The target was a bacterial protein, the transcriptional regulator AbiEi antitoxin N-terminal domain-containing protein.

Target sequence: MNFTASSILPENLGLISYEEKNYSVNISAPERAFLECLHLAPEKLDLVECYQVMEALTTLRPKLLQSLLEQCGSIKVTRLFLYMADKAGHDWYKHLDQSKFDIGKGSRTITQGGVYVPEFQIIVPVELVTL

Starting binder sequence: SKTALYNVLFALFYERLYQQIAELIEKFKVKNNKEVKKKAKQLLKSLKDDYIKLVKEFKKKGKTPKEFQKELDKILKELIKEFVEFLEELKKKQ

The two are predicted to dock like this:
Amino acid sequence: MNFTASSILPENLGLISYEEKNYSVNISAPERAFLECLHLAPEKLDLVECYQVMEALTTLRPKLLQSLLEQCGSIKVTRLFLYMADKAGHDWYKHLDQSKFDIGKGSRTITQGGVYVPEFQIIVPVELVTL
Amino acid sequence: SKTALYNVLFALFYERLYQQIAELIEKFKVKNNKEVKKKAKQLLKSLKDDYIKLVKEFKKKGKTPKEFQKELDKILKELIKEFVEFLEELKKKQ
Repeated sequence: MNFTASSILPENLGLISYEEKNYSVNISAPERAFLECLHLAPEKLDLVECYQVMEALTTLRPKLLQSLLEQCGSIKVTRLFLYMADKAGHDWYKHLDQSKFDIGKGSRTITQGGVYVPEFQIIVPVELVTL
Repeated sequence: SKTALYNVLFALFYERLYQQIAELIEKFKVKNNKEVKKKAKQLLKSLKDDYIKLVKEFKKKGKTPKEFQKELDKILKELIKEFVEFLEELKKKQ
């Protein structure tokens, strides 16, 4: 089982060592792995299913998330993450200093024919909004 | 595919198991014990093996990430119980 570094995240942040027989393999920690999933959405992963996984992420580490999001090269991923984290209402979300994140300007259409979410300036599926 | 999302959940539960093992090793004061290190590695491998089986089952049945998470939680609890029992038996020999 191998997790590769994303082009939108720094190479050495948010990895965990996974020991095999005679060597170690780095895999993405949950924080990094989830951001990598959002990078694949909506084209390769369904946004509602991404949100269902976010609901399970009750114990993410705010300091690691802060570092990853400050260095994230994707406005889409950053906005989707903040939207889903706010919607899920996890305790760790409250510890993020969002003033340090690059959220770009203007609205972003994530899903054609979706619903506009003003707070995050994204257009996403109605099925996600109504959850 | 849903495999990427299941891998997020695996990473989450792998770190939970790792952290709980570390806490138990500290609590029982067995940090330098060779048998404890071997048992810990065995449990981490068992989680991976069980995860692989679970992914195959869930792809076949089309179940949700929330249902998948519940099964991982059951597996985690069983592995932690096994480690606690191992440590308690080890301390009886000392």

All complexes described here were modeled, and every binding outcome is a prediction from those models, not a measurement.

The first step, p.Glu15Ile + p.Tyr51Lys in the binder, sharply reduced predicted binding. Glu15, in the first helix, had formed a salt bridge with target Arg61, and Tyr51, in the second, had rested against target Met1. Isoleucine cannot make that bridge, but the variant could not be placed reliably, so its contacts offered no explanation.

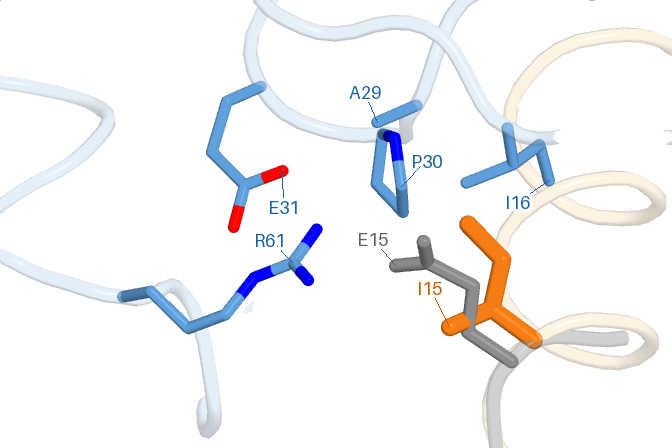
The p.Glu15Ile swap, overlaid on the earlier pose near target Ile16, Glu31 and Arg61, with the old side chain gray, the new one orange and target residues blue. In every panel, a dashed line is a polar contact in that particular model; a bond that most other predictions lack is treated as absent in the text.

With p.Tyr14Gln + p.Arg16Lys, predicted binding was essentially unchanged. Gln14 only grazed target Tyr18, where the tyrosine had packed, and Lys16 lost the arginine's hydrogen bonds to target Thr58 and Thr59. The binder shifted, bringing its Leu12 against target Ala56 and Leu57, which may have compensated. The starting design remained the parent.

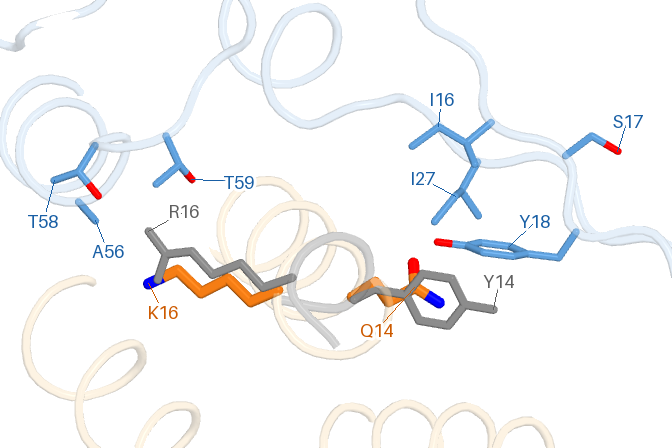
The p.Tyr14Gln and p.Arg16Lys swaps with target Tyr18, Ile27, Thr58 and Thr59.

The pair p.Leu5Met + p.Leu12Lys was far inferior by the score. Leu5 had nestled among target Cys37, Leu45, Glu49, Cys50 and Val53, and methionine lost both cysteines. Lys12 traded contact with target Pro30 for a hydrogen bond to the Ala56 backbone. Either loss of nonpolar packing could have been responsible.

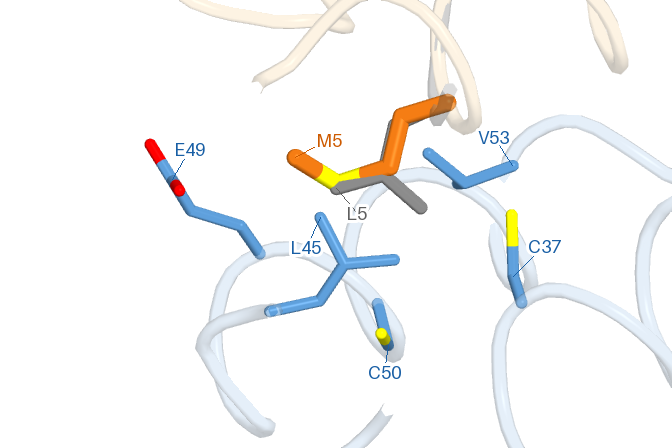
The p.Leu5Met swap among target Cys37, Leu45, Glu49, Cys50 and Val53.

Next, p.Thr64Ser improved predicted binding and became the parent. In the loop before the third helix, threonine had brushed target Gln52, and serine brushed both Gln52 and Glu49. Such faint contacts hardly explained the gain. Dropping a methyl group may have let the binder settle differently, since its Phe10 moved from target Met1 to Ile27 and its Leu12 reached Leu57.

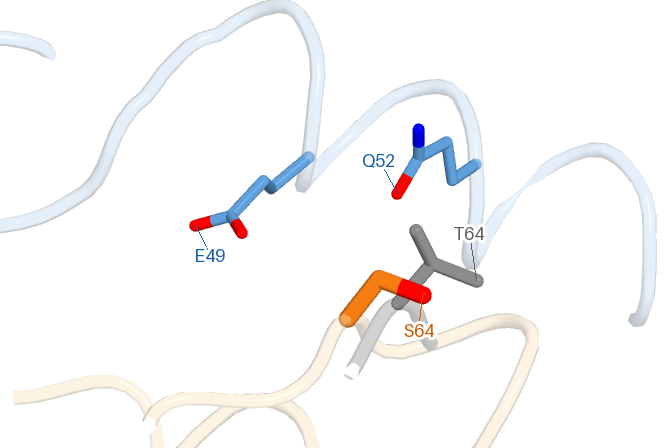
The p.Thr64Ser swap beside target Glu49 and Gln52.

Predicted binding fell steeply with p.Ser1Leu + p.Ala4Gly + p.Phe10Gly. Leu1 lost the serine's light touch on the target, Gly4 kept only a trace of contact with target Cys37, and Gly10 gave up the ring that had met Ile27. Two flexible glycines may also have weakened the first helix.

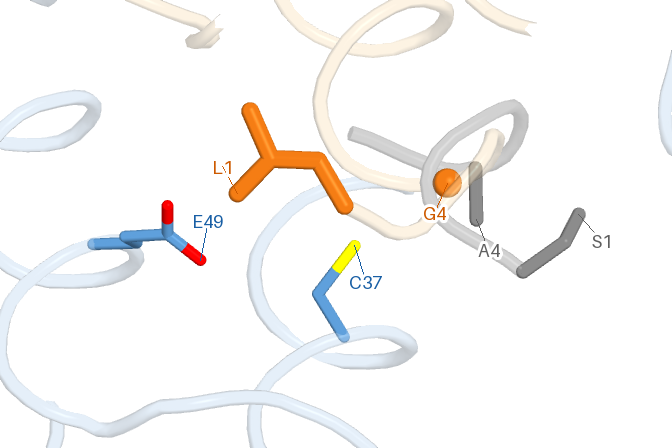
The p.Ser1Leu and p.Ala4Gly swaps near target Cys37 and Glu49, with the old binder overlaid on the new pose.

By the score, p.Ser1Trp + p.Lys48Tyr + p.Ser64Arg was much inferior to the parent. Trp1 found target Glu49, but neither Tyr48 nor Arg64 held a contact. That cost the packing of Lys48 against target Tyr18 and its salt bridge to Glu20, while binder Phe10, Leu12 and Arg16 also lost contacts.

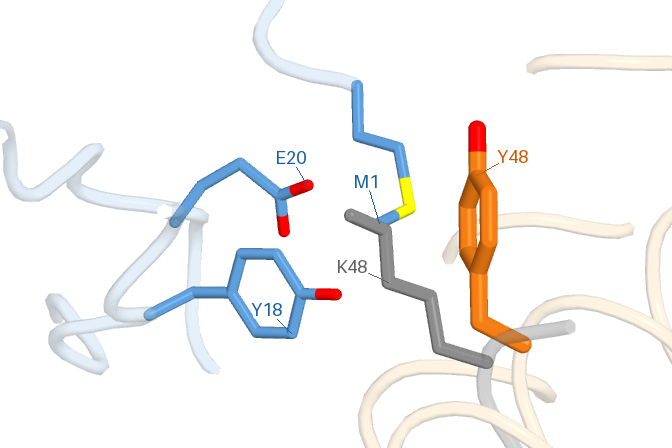
The p.Lys48Tyr swap with target Met1, Tyr18 and Glu20.

The step p.Ala4Pro + p.Lys34Asp proved superior by the score, and both swaps were carried forward. Ala4 had only skimmed target Leu40 and Leu45, whereas Pro4 sat against them. Proline is well tolerated in a helix's first turn and offers leucines a nonpolar ring. Binder residue 34 made no lasting contact in either form, so proline was the likelier contributor, though it was not tested alone.

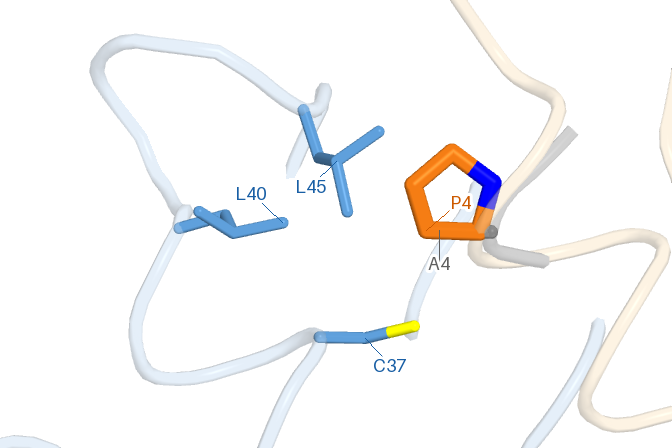
The p.Ala4Pro swap beside target Cys37, Leu40 and Leu45.

Predicted binding improved with p.Tyr14Phe + p.Lys41Gly + p.Lys66Arg, giving a new parent. Without the hydroxyl, Phe14 kept target Ile16 and Tyr18 and added Val25. Gly41, in the second helix, made a backbone hydrogen bond to target Tyr23. In the third helix, Lys66 had hardly reached target Gln52, but Arg66 lay against it and formed a salt bridge with Glu55. Binder Lys48 meanwhile left target Tyr18 and Glu20 for Met1 and Tyr23. Any of the three swaps could have helped.

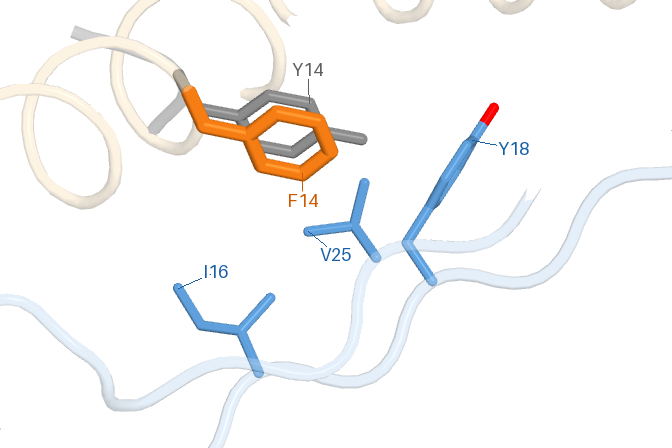
The p.Tyr14Phe swap with target Ile16, Tyr18 and Val25.

Combining p.Asn7Tyr + p.Lys45Tyr + p.Lys48Ala reduced predicted binding. Tyr7 left target Phe3 for Ile27, Ser28 and Ala33, hydrogen bonding to the Ser28 backbone. Tyr45 stayed against target Tyr23 but lost its backbone hydrogen bond, and Ala48 reached neither Met1 nor Tyr23. The new contacts apparently did not repay those losses.

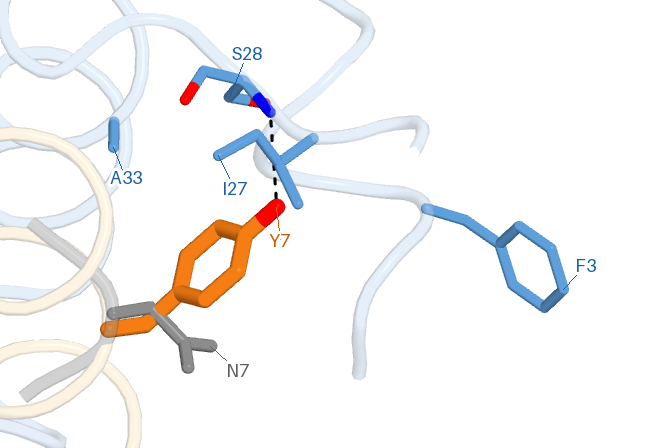
The p.Asn7Tyr swap with target Phe3, Ile27, Ser28 and Ala33.

A large reduction in predicted binding followed p.Leu5Arg + p.Leu12Ile, and the model gave no trustworthy placement. Leu5 had occupied the largely nonpolar pocket around target Cys37, Cys50 and Val53, while Leu12 had covered Pro30, Ala56 and Leu57. A charge in that pocket was the obvious suspect, although beta-branched isoleucine might also have fitted poorly.

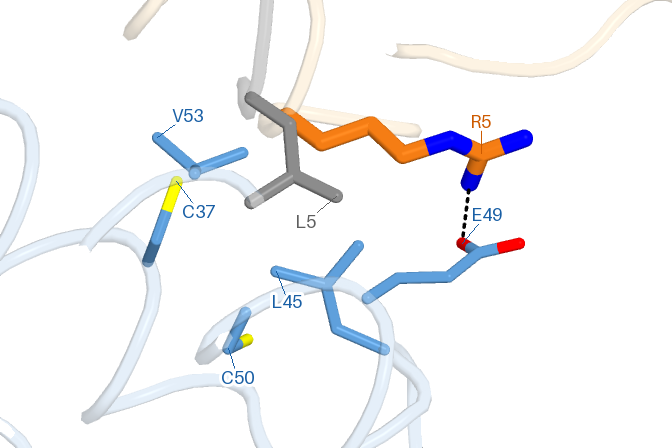
The p.Leu5Arg swap with target Cys37, Leu45, Glu49, Cys50 and Val53.

The single swap p.Gln69Ala left predicted binding about the same, and the parent stood. Shortening this third-helix side chain loosened its contact with target Ala56, suggesting that the contact contributed little.

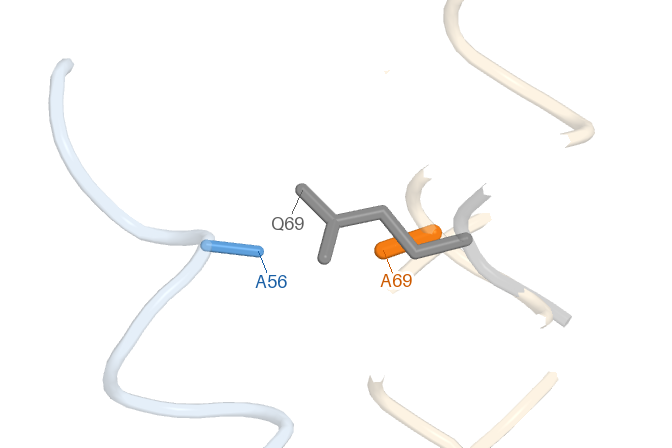
The p.Gln69Ala swap beside target Ala56.

Predicted binding was also effectively unchanged by p.Lys27Glu + p.Lys45Gln + p.Lys48Gln, which was not kept. Binder residue 27 stayed clear of the target. Gln45 still leaned on target Tyr23, without the backbone hydrogen bond, and Gln48 retained Met1 and Tyr23 while hydrogen bonding to the latter. Neither position seemed to need a positive charge.

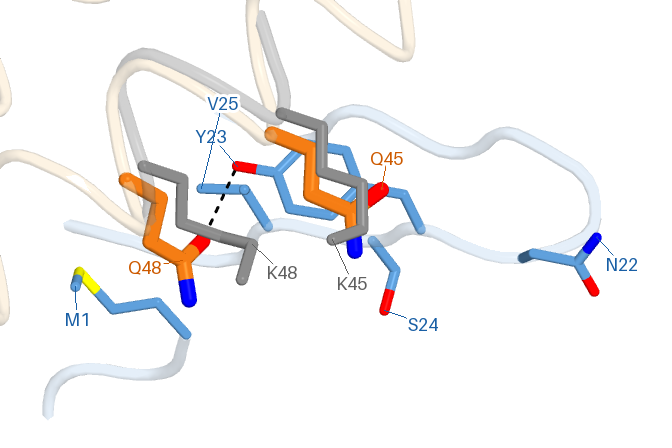
The p.Lys48Gln and p.Lys45Gln swaps near target Met1, Asn22 and Tyr23.

With p.Asn7Leu + p.Glu15Trp, predicted binding was greatly reduced. Leu7 moved from target Phe3 to Met1. Trp15 touched target Ile16 and Arg61 but lost Pro30 and the salt bridge, and binder Val8 and Phe10 shed contacts too. As in the first step, a nonpolar replacement for Glu15 fared badly, though again it had company.

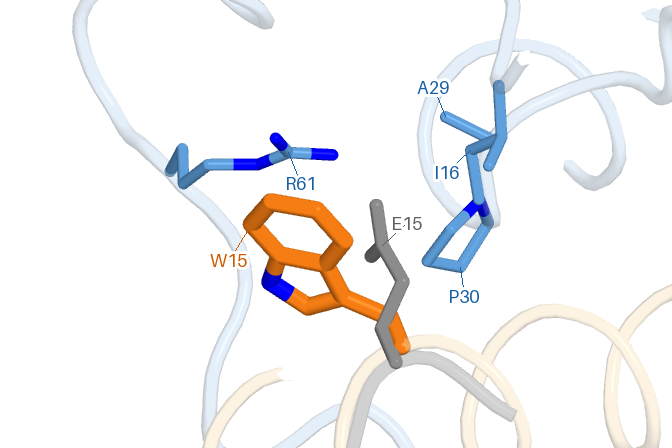
The p.Glu15Trp swap with target Ile16, Ala29, Pro30 and Arg61.

The variant p.Lys45Gln + p.Arg66Lys was inferior by the score. Gln45 again kept its packing against target Tyr23 without the backbone hydrogen bond, while Lys66 only grazed Gln52 and Glu55. Since Gln45 had been tolerated in another combination, losing the arginine's reach and salt bridge was the more probable cause.

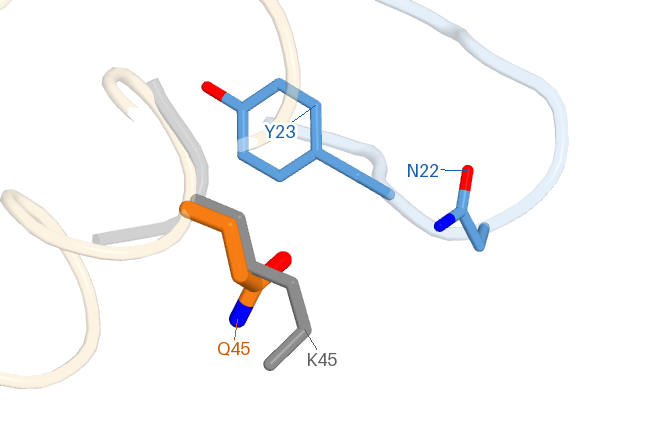
The p.Lys45Gln swap beside target Asn22 and Tyr23.

For p.Lys48Glu + p.Gln69Asn, predicted binding stayed level with the parent, which was retained. Asn69 still met target Ala56. Glu48, like glutamine before it, lay against target Met1 and Tyr23 and hydrogen bonded to Tyr23. Even charge reversal was tolerated, suggesting that a long, flexible side chain mattered more.

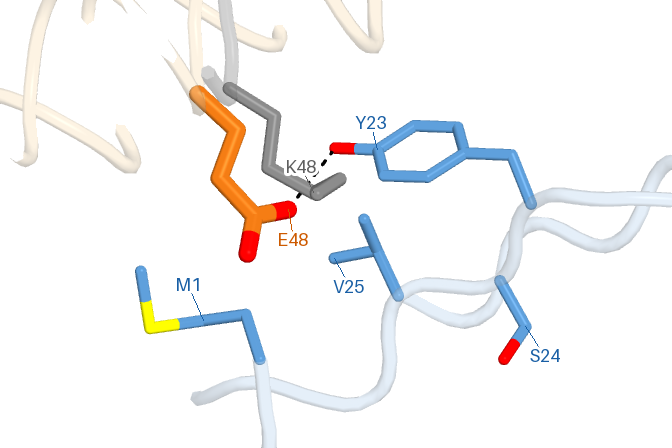
The p.Lys48Glu swap with target Met1, Tyr23, Ser24 and Val25.

The swaps p.Val8Lys + p.Pro65Met severely reduced predicted binding. Val8 had been enclosed by target Ala33, Phe34, Val53 and Leu57, and Pro65 had rested on Glu49, Gln52 and Val53. The binder adopted another pose, with Lys8 against Gln52 and Met65 off the target. The valine's hydrophobic site probably could not accept a long, charged side chain.

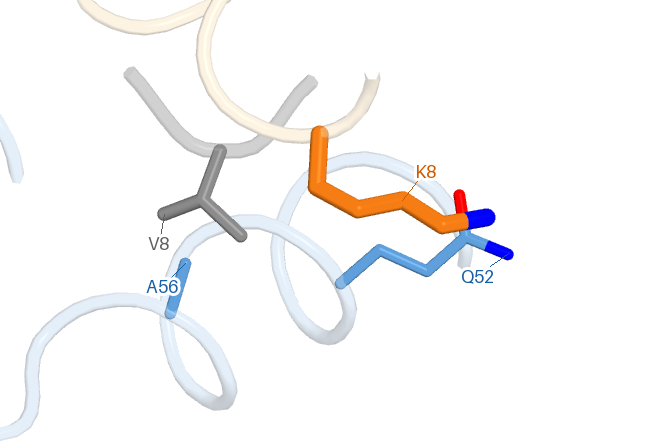
The p.Val8Lys swap near target Gln52 and Ala56, with the old binder overlaid on the new pose.

Far inferior by the score was p.Phe10Val + p.Tyr18Asp + p.Lys48His. Val10 no longer reached target Met1 or Ile27, binder Asp18 lost the tyrosine's contact with the target's own Tyr18, and His48 turned from Met1 and Tyr23 to Glu20. Removing two aromatic rings plausibly cost too much packing, but no swap could be singled out.

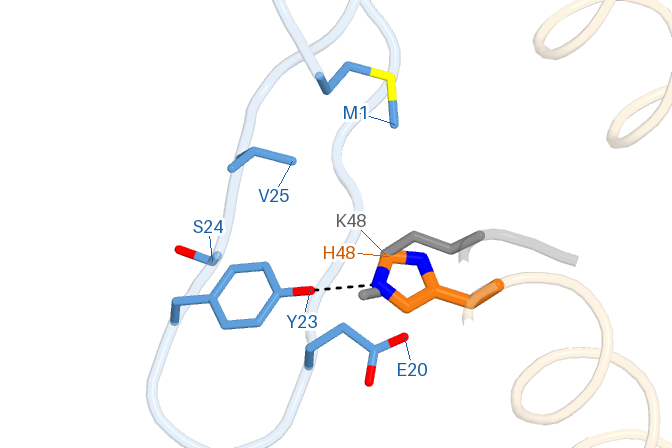
The p.Lys48His swap with target Met1, Glu20 and Tyr23.

On its own, p.Phe14Leu reduced predicted binding. Leucine kept target Tyr18 but lost Ile16 and Val25, suggesting that the broader ring was needed to span these strand residues. Glutamine had been tolerated here earlier, but alongside another swap and in a parent whose residue 14 did not yet span them.

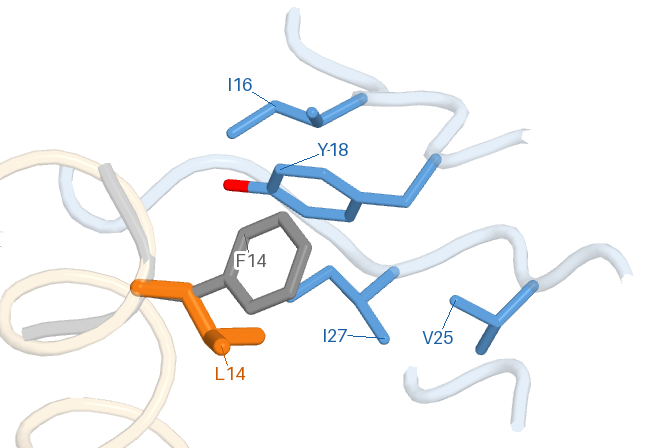
The p.Phe14Leu swap with target Ile16, Tyr18, Val25 and Ile27.

The best design therefore carried p.Ala4Pro + p.Tyr14Phe + p.Lys34Asp + p.Lys41Gly + p.Thr64Ser + p.Lys66Arg. It was far superior to the start by the score, and its interface was modeled with confidence.

Final binder sequence: SKTPLYNVLFALFFERLYQQIAELIEKFKVKNNDEVKKKAGQLLKSLKDDYIKLVKEFKKKGKSPREFQKELDKILKELIKEFVEFLEELKKKQ

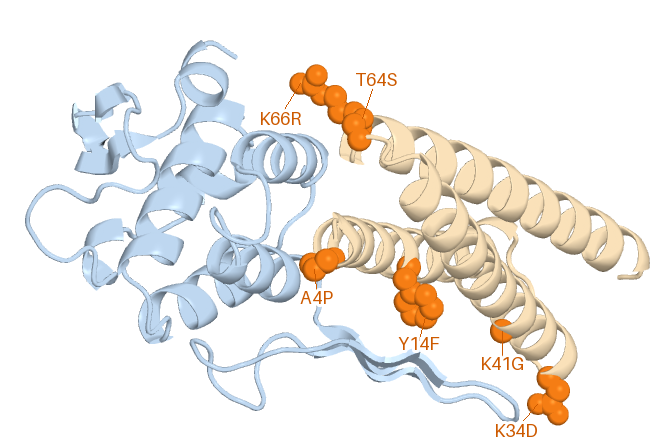
The final complex, with the target pale blue, the binder pale orange and side chains that differ from the start as orange spheres.

The predictions favored a binder whose first helix laid nonpolar side chains along the target: Pro4 against Leu40 and Leu45, Leu5 by Cys37 and Cys50, Val8 by Phe34 and Val53, and Leu12 over Pro30 and Leu57. They also favored aromatic rings at binder positions 10, 14 and 18 against the target's strands, with the clearest evidence for Phe14. At the edges, the preferred binder residues were Glu15 pairing with target Arg61, Arg66 pairing with target Glu55, and a small serine at 64. Binder position 48 accepted lysine, glutamine or glutamate against target Met1 and Tyr23, and position 69 was forgiving.

The changes to avoid were charges at binder positions 5, 8 or 12, nonpolar replacements for Glu15, smaller side chains at 10, and alanine or rings at 48. All of these were tested alongside other swaps, so each warning remained an inference.